Interviewer: What is the target?

Designer: It is a bacterial protein containing a pyruvate/ketoisovalerate oxidoreductase catalytic domain, and our sequence may cover just that domain. The binder is a nanobody.

Interviewer: Here is the target sequence: MGTTNVLFAGVGGQGIILASKILTKCAFVSGYRVKESELHGMAQRGGSVTSHVRFGEEIYSPLIQRGKADFLIALEELEGLRYAYYLKPHGKVILNRKKVKPSFMNPSCAPYPDDVATQLTSMDFDVDTVNAFEIANDLGNPKMENITVMGVLSRYLPFIISVWERVIKESVPAKTIDINLTAFRKGRDCAGGKG

And here is the starting nanobody, numbered sequentially along its chain: QVQLQESGGGSVQAGGSLRLSCVASGSSFIIFGADWYRQAPGKQRELVAGITDEGITDYGDFVKGRFTISRDNAKNTVYLQMDSLKPEDTAVYYCAALILLSSGRVRRYWGHGTQVTVSS

Predicted starting complex, target first:
């Protein structure tokens, strides 16, 4: 059993910090060593956010070396491309179909890409796509995007579902427990999807 | 199209310092991240340092605090400050960058390299 490296990428306000703390706690209660580090860009709300989570038998550094990520969890499409070079060859991407156009992006420099999943696949990564906003919105709370994406991820990690659900219950406001668990389960149903 | 050009290499005595620069030029692009690699004769190319557009850095194990990567986004320039240089740092140093093109495609570009020679 070696180290599993999970990189979360997105923009501020997408709940990346909560998602990475849930993963960290799941790893800890499942008996793994785990380290986590959050990194921000200098931009205001809507700027780049990443979280590095590493778990296994022995973890010496909280940061994932480039080319060493097993999973890239991209809550925003452009951020998925931005951090793709962290992935191992044939690494796994869980790509949320969400575009948050940066307000400072100069259209004459580069347009927001339309074909992110295709570009990641052409780089030989294993890509699951999910429209977590649509799923969360259909449940009545679009803020559940992050937990929906965690449902997809949970199918690929060695933690049993009762651990995931217990940690979610302990990590979210009491009034939101039921909708977060529903979002998580919906996300699990999307694993392997191209949607 | 984008071109990367390194400068600042040269010869220096052990214990000395050099500052490498890498300038990206061309038509419309956004730099996502940039790296310095090095390759000595008969050796594989190895990562020296990397930096993202948010300033997240990483370094090869052999650096041991002697080198610092930085960037100036206004000038599309990436720097490598190399201090306490050793003869084993002698290599061709290459700049590489991950770039979002005006086509919407992301590609990695490489510079031509600059020679660093450290004498005893």
């Amino acid at each position: 059993m070696g180290t599993t490296n999970v990189l979360f990428a997105g923009v501020g306000g997408q709940g990346i910090i909560l998602a990475s703390k849930i993963l960290t706690k799941c790893a800890f209660v499942s008996g793994y060593r785990v380290k986590e580090s959050e990194l921000h860009g200098m931009a205001q709300r809507g700027g780049s956010v990443t979280s590095h989570v590493r778990f296994g038998e022995e973890i010496y550094s909280p940061l994932i070396q480039r080319g060493k990520a097993d999973f890239l969890i991209a809550l925003e499409e452009l951020e998925g491309l931005r951090y793709a070079y962290y992935l191992k060859p044939h690494g796994k991407v869980i790509l949320n179909r969400k575009k948050v156009k940066p307000s400072f992006m100069n259209p004459s420099c580069a347009p927001y890409p339309d074909d992110v999943a295709t570009q990641l696949t052409s780089m030989d990564f294993d890509v699951d796509t999910v429209n977590a906003f649509e799923i969360a919105n259909d449940l009545g709370n679009p803020k559940m995007e992050n937990i929906t994406v965690m449902g997809v991820l949970s199918r690929y990690l060695p933690f049993i579902i009762s651990v995931w659900e217990r940690v979610i219950k302990e990590s979210v406001p009491a009034k939101t427990i039921d909708i977060n668990l529903t979002a998580f389960r919906k996300g699990r149903d999307c694993a392997g999807g191209k949607g | 199209q984008v071109q990367l050009q390194e400068s600042g290499g040269g010869s220096v005595q052990a214990g000395g310092s050099l500052r490498l620069s890498c300038v990206a030029s061309g038509s419309s692009f956004i730099i996502f991240g940039a790296d310095w690699y090095r390759q000595a004769p008969g050796k594989q190319r190895e990562l020296v340092a990397g930096i993202t557009d948010e300033g997240i850095t990483d370094y090869g194990d052999f650096v041991k605090g002697r080198f610092t990567i930085s960037r100036d986004n206004a000038k599309n320039t990436v720097y490598l400050q190399m201090d306490s240089l050793k003869p084993e740092d002698t290599a061709v140093y290459y700049c590489a960058a991950l770039i979002l093109l005006s086509s919407g495609r992301v590609r990695r570009y490489w510079g031509h390299g600059t020679q660093v020679t450290v004498s005893s």

Where is the site?

Designer: It spans the target's helical residues from L78 to Y86, the strand and loop region from L39 to S48, R66, a loop running through M105 and A110, and Q119 on another helix. All the structures and binding outcomes here are computed, not measured.

Interviewer: Each design mutates the template, meaning the best design so far, and is compared with it. What about G33S in CDR1, where glycine grazes the target's Y85?

Designer: That is predicted to be advantageous, so it enters the template. Serine also only brushes Y85, but the binder's E54 gains a backbone hydrogen bond with the target's M42, while some packing on L81 and R66 is lost. The benefit may be indirect.

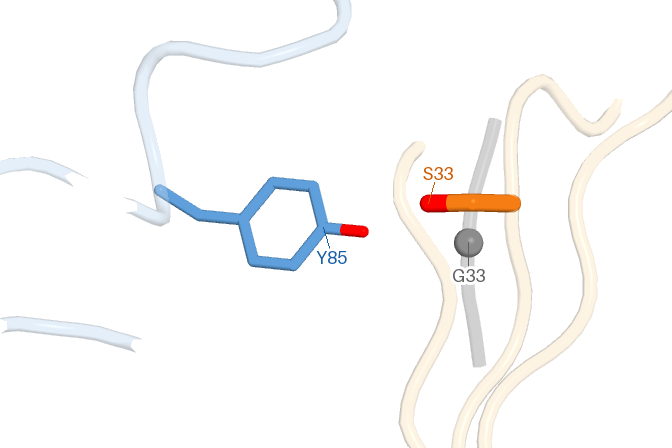
G33S beside the target's Y85, with the old side chain gray, the new one orange and target residues blue. In every panel, a dashed line is a polar contact in that particular model; only those that persist from model to model count as bonds in the text.

Interviewer: In CDR3, R105 rests against the target's Q119. What does R105K do?

Designer: It is predicted to be tolerated, and the template stays. Lysine keeps that contact and forms a salt bridge with the target's D115, but the backbone bond to M42 disappears. The changes may offset each other.

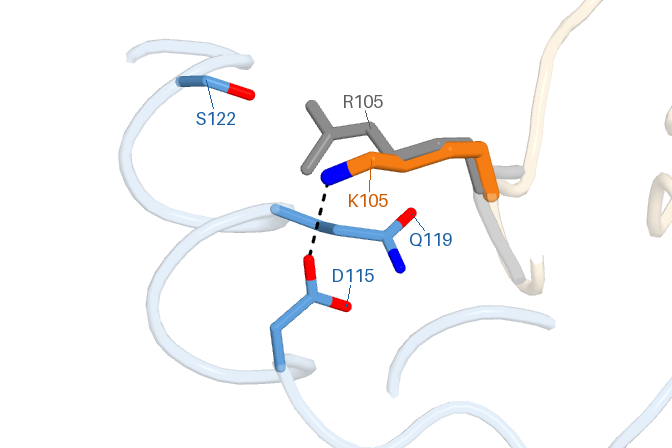
R105K with the target's D115, Q119 and S122.

Interviewer: And G50L in CDR2? The glycine has only a faint contact with the target's R66.

Designer: The prediction is severely damaging. Leucine packs on the target's Y85 and the binder's Y37 hydrogen-bonds to R66, but the binder's D58 loses its salt bridge with R66, and E54 leaves the target's F104. The added bulk probably disturbs the surrounding fit.

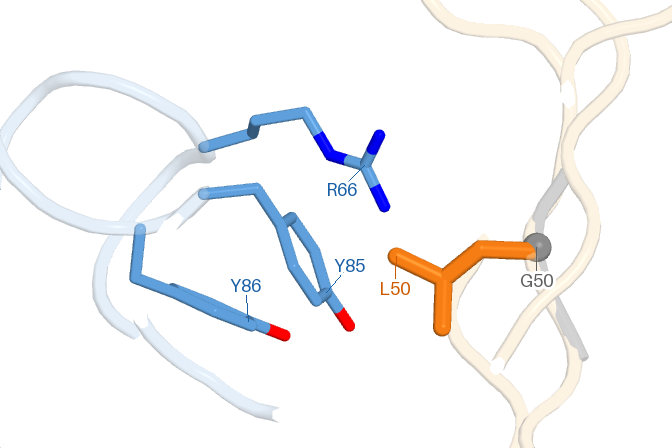
G50L with the target's R66, Y85 and Y86.

Interviewer: L100 in CDR3 lies against the target's A110 and P113. How does L100G fare?

Designer: This mutation is predicted to be highly damaging, and the model gives no reliable binding arrangement. Glycine likely leaves a nonpolar patch uncovered, and may also loosen the loop.

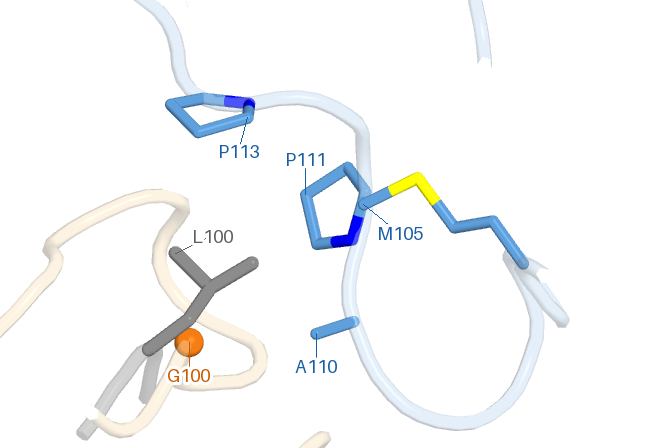
L100G with the target's M105, A110, P111 and P113.

Interviewer: What about I30G in CDR1, where isoleucine contacts the target's M105, C109 and A110?

Designer: It too is predicted to be very damaging, with the nanobody's placement left uncertain. I30 and L100 meet the same target loop, which seems to need hydrophobic side chains from both.

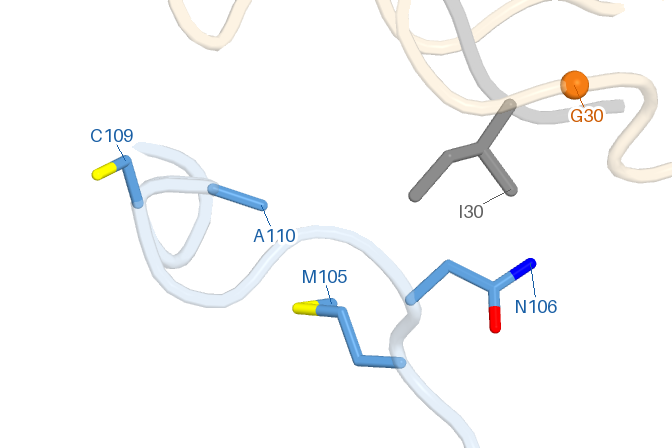
I30G with the target's M105, N106, C109 and A110.

Interviewer: S102 in CDR3 skims the target's C109, A110 and P111. What happens with S102V?

Designer: A damaging effect is predicted. Valine touches those residues just as lightly. The binder's I30 shifts from the target's M105 to F104, S33 settles on Y85, and L100 and E54 lose their respective contacts with P113 and F104. The branched side chain may unsettle neighboring packing.

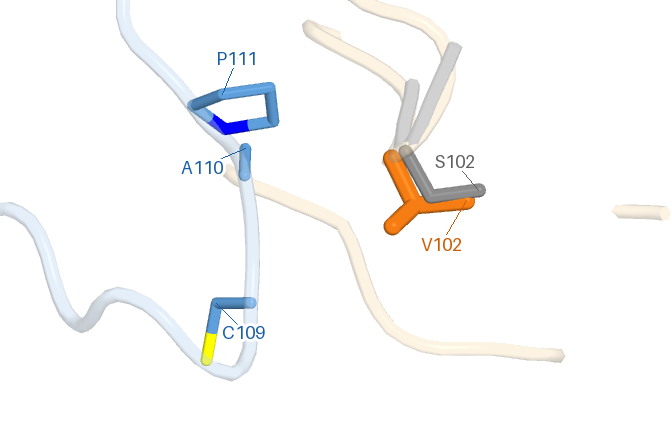
S102V with the target's C109, A110 and P111.

Interviewer: This design combines I30V with E54N in CDR2. I30 contacts the target's M105, C109 and A110, while E54 packs on G41, G47, S48 and F104 and hydrogen-bonds to the backbones of M42 and S48. What results?

Designer: Together they are predicted to be damaging. Valine scarcely reaches A110. Asparagine keeps G41 and hydrogen-bonds to the target's Y83, but gives up the rest. Both side chains are shorter, and lost reach is a plausible cause, though neither mutation can be blamed alone.

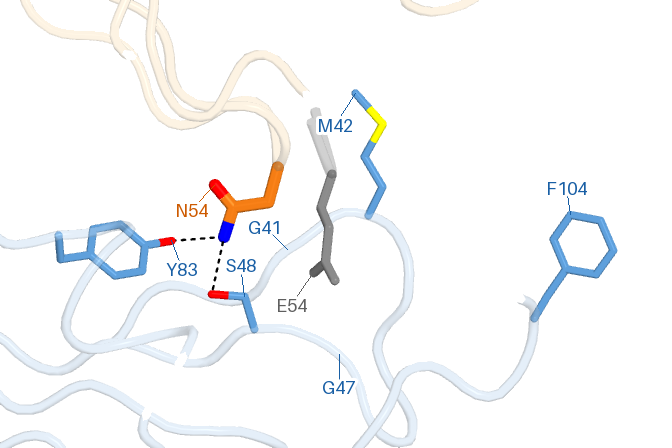
E54N with the target's G41, M42, G47, S48, Y83 and F104.

Interviewer: R108 in CDR3 sits near the target's R66, another positive charge. What about R108Y?

Designer: It is predicted to be tolerated, leaving the template unchanged. Tyrosine makes no lasting target contact, and removing the like charge brings no evident benefit.

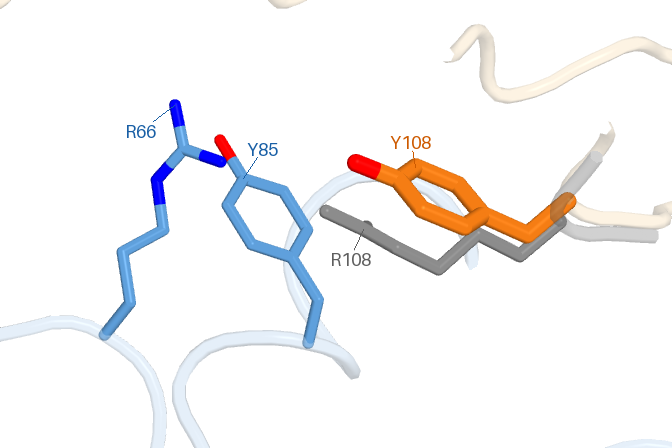
R108Y with the target's R66 and Y85.

Interviewer: And R108S, replacing that same arginine?

Designer: That one is predicted to be damaging. Serine also lacks a stable contact. Packing on the target's Y83 and Y85 appears elsewhere, but the binder's I30 loses M105 and L100 loses P113. Since tyrosine also removes the charge, size may matter here, perhaps in supporting CDR3.

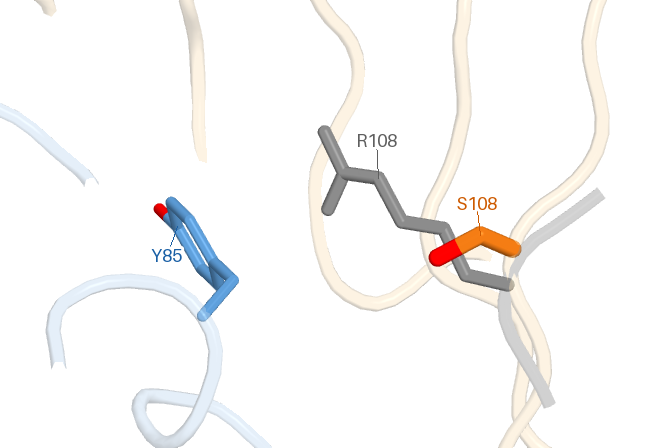
R108S with the target's Y85.

Interviewer: Now E54W. The glutamate lies against the target's G41, G47, S48 and F104, with hydrogen bonds to the M42 and S48 backbones.

Designer: The mutation is predicted to be advantageous and joins the template. Tryptophan packs on the target's A43, G47, S48, R82, P102 and F104, and hydrogen-bonds to E79. The binder's I56 also reaches S48. A broad ring probably fills this space better, and it removes a negative charge near E79.

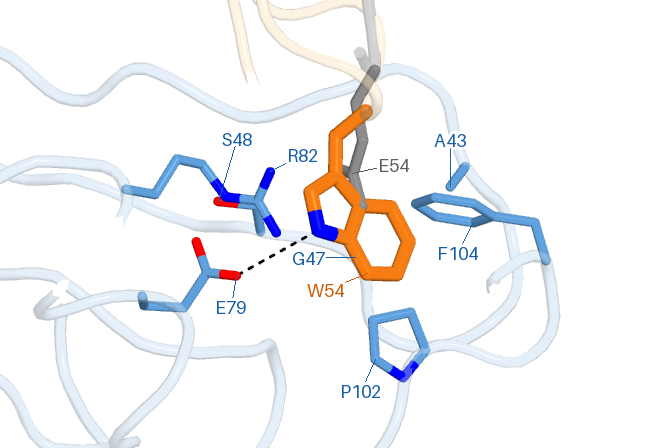
E54W with the target's A43, G47, S48, E79, R82, P102 and F104.

Interviewer: F32 in CDR1 leans on the target's L78 and R82. What does F32L change?

Designer: It is predicted to be advantageous, so we carry it forward. Leucine keeps L78 and gains a hydrogen bond from its backbone to R82, while the binder's F29 bonds backbone to backbone with the target's C109. A smaller hydrophobic residue may let CDR1 sit closer.

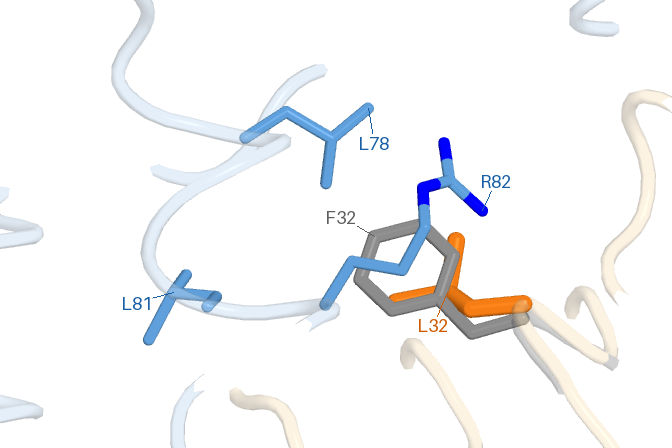
F32L with the target's L78, L81 and R82.

Interviewer: What about W54Y together with L98T in CDR3? In this template, W54 contacts the target's G47, S48, P102 and F104, and L98 contacts R82.

Designer: The pair is predicted to be advantageous, and both enter the template. Tyrosine packs on S48, R82, P102 and F104, and its backbone bonds with M42. Threonine only brushes the target's L81, R82 and Y85, while the binder's L32 now packs on R82 and T52 on Y83. This design alone cannot divide the credit.

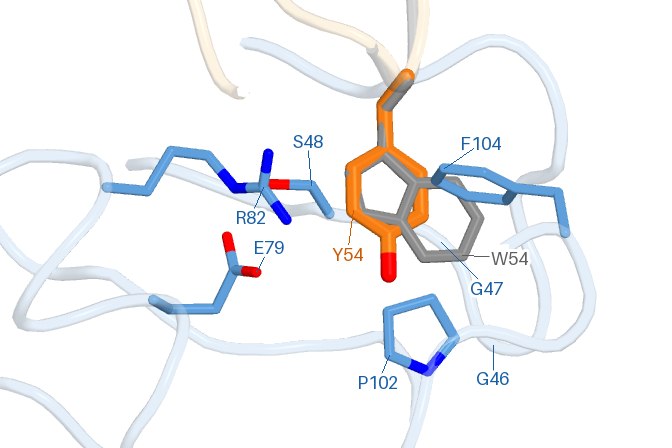
W54Y with the target's G46, G47, S48, E79, R82, P102 and F104.

Interviewer: Suppose we make Y54W, replacing the tyrosine that has those contacts, and keep T98?

Designer: The swap is predicted to be tolerated, and Y54 stays. Tryptophan retains the M42 bond and covers the target's G46, G47, S48, P102 and F104. With the rings about equivalent, the previous gain probably owes more to L98T, perhaps through making room near the target's helix.

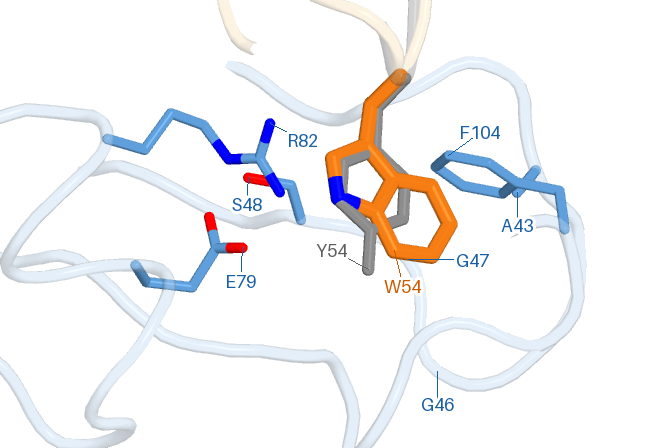
Y54W with the target's A43, G46, G47, S48, E79, R82 and F104.

Interviewer: Consider D53I in CDR2 with T98F. D53 forms a salt bridge with the target's R82 and packs on F104, while T98 sits lightly by L81, R82 and Y85.

Designer: That combination is predicted to be severely damaging, and no dependable complex emerges. Isoleucine cannot form the salt bridge, and phenylalanine may crowd the helix. Either or both could be responsible.

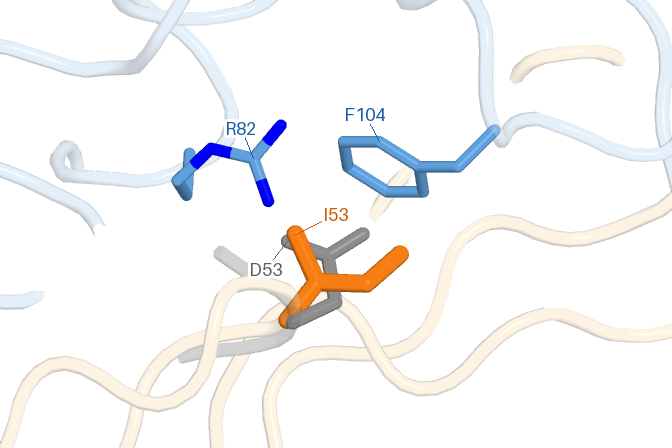
D53I, laid onto the earlier design's pose, with the target's R82 and F104.

Interviewer: How about Y54L? The tyrosine bonds to the target's M42 through its backbone and contacts S48, R82, P102 and F104.

Designer: It is predicted to be damaging. Leucine retains only S48, and the binder's D53 loses F104 as well. Hydrophobicity alone seems insufficient without the breadth of an aromatic ring.

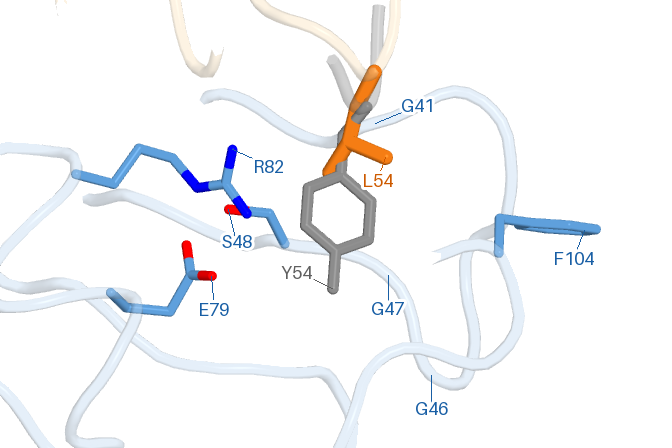
Y54L with the target's G41, G46, G47, S48, E79, R82 and F104.

Interviewer: V106 in CDR3 packs on the target's L81, and its backbone hydrogen-bonds to Q119. What comes of V106M?

Designer: Methionine is predicted to be tolerated, so the template keeps valine. Both contacts survive and the longer chain reaches the target's M123, which apparently adds little.

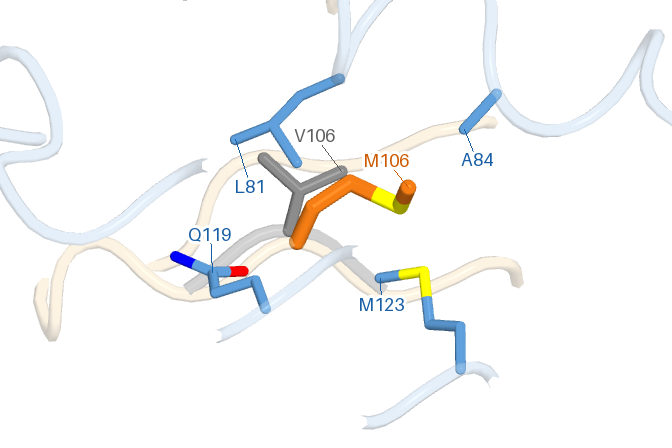
V106M with the target's L81, A84, Q119 and M123.

Interviewer: Which design is best overall?

Designer: The one carrying F32L, G33S, E54Y and L98T. Its predicted binding is far better than the starting nanobody's, and its interface is modeled with confidence. Its sequence is: QVQLQESGGGSVQAGGSLRLSCVASGSSFIILSADWYRQAPGKQRELVAGITDYGITDYGDFVKGRFTISRDNAKNTVYLQMDSLKPEDTAVYYCAATILLSSGRVRRYWGHGTQVTVSS

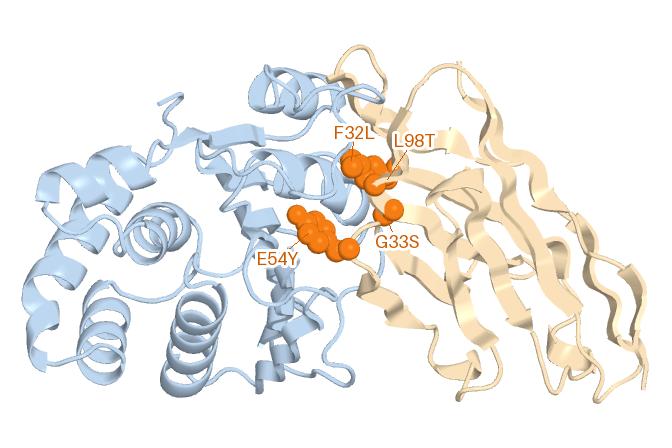
The final complex, with the target pale blue, the binder pale orange and side chains that differ from the start as orange spheres.

Interviewer: What does this target want from a binder?

Designer: The predictions favor hydrophobic side chains at binder positions 30 and 100, against the target loop around A110, and tyrosine or tryptophan at 54, against S48, P102 and F104. Along the target's helix, they prefer leucine to phenylalanine at 32, serine to glycine at 33, and probably a small residue such as threonine at 98.

In the best model, the binder's D53 pairs with the target's R82, and D35 and D58 pair with R66, though none of these aspartates is mutated alone. The backbones of binder residues 104 and 106 hold the target's Q119, and position 106 accepts valine or methionine against L81.

The predictions argue against glycine at 30 or 100, leucine at 50 or 54, valine at 102, serine at 108, and D53I combined with T98F. An added contact is not enough by itself: the favored designs improve the fit while keeping the main hydrophobic and charged contacts in place.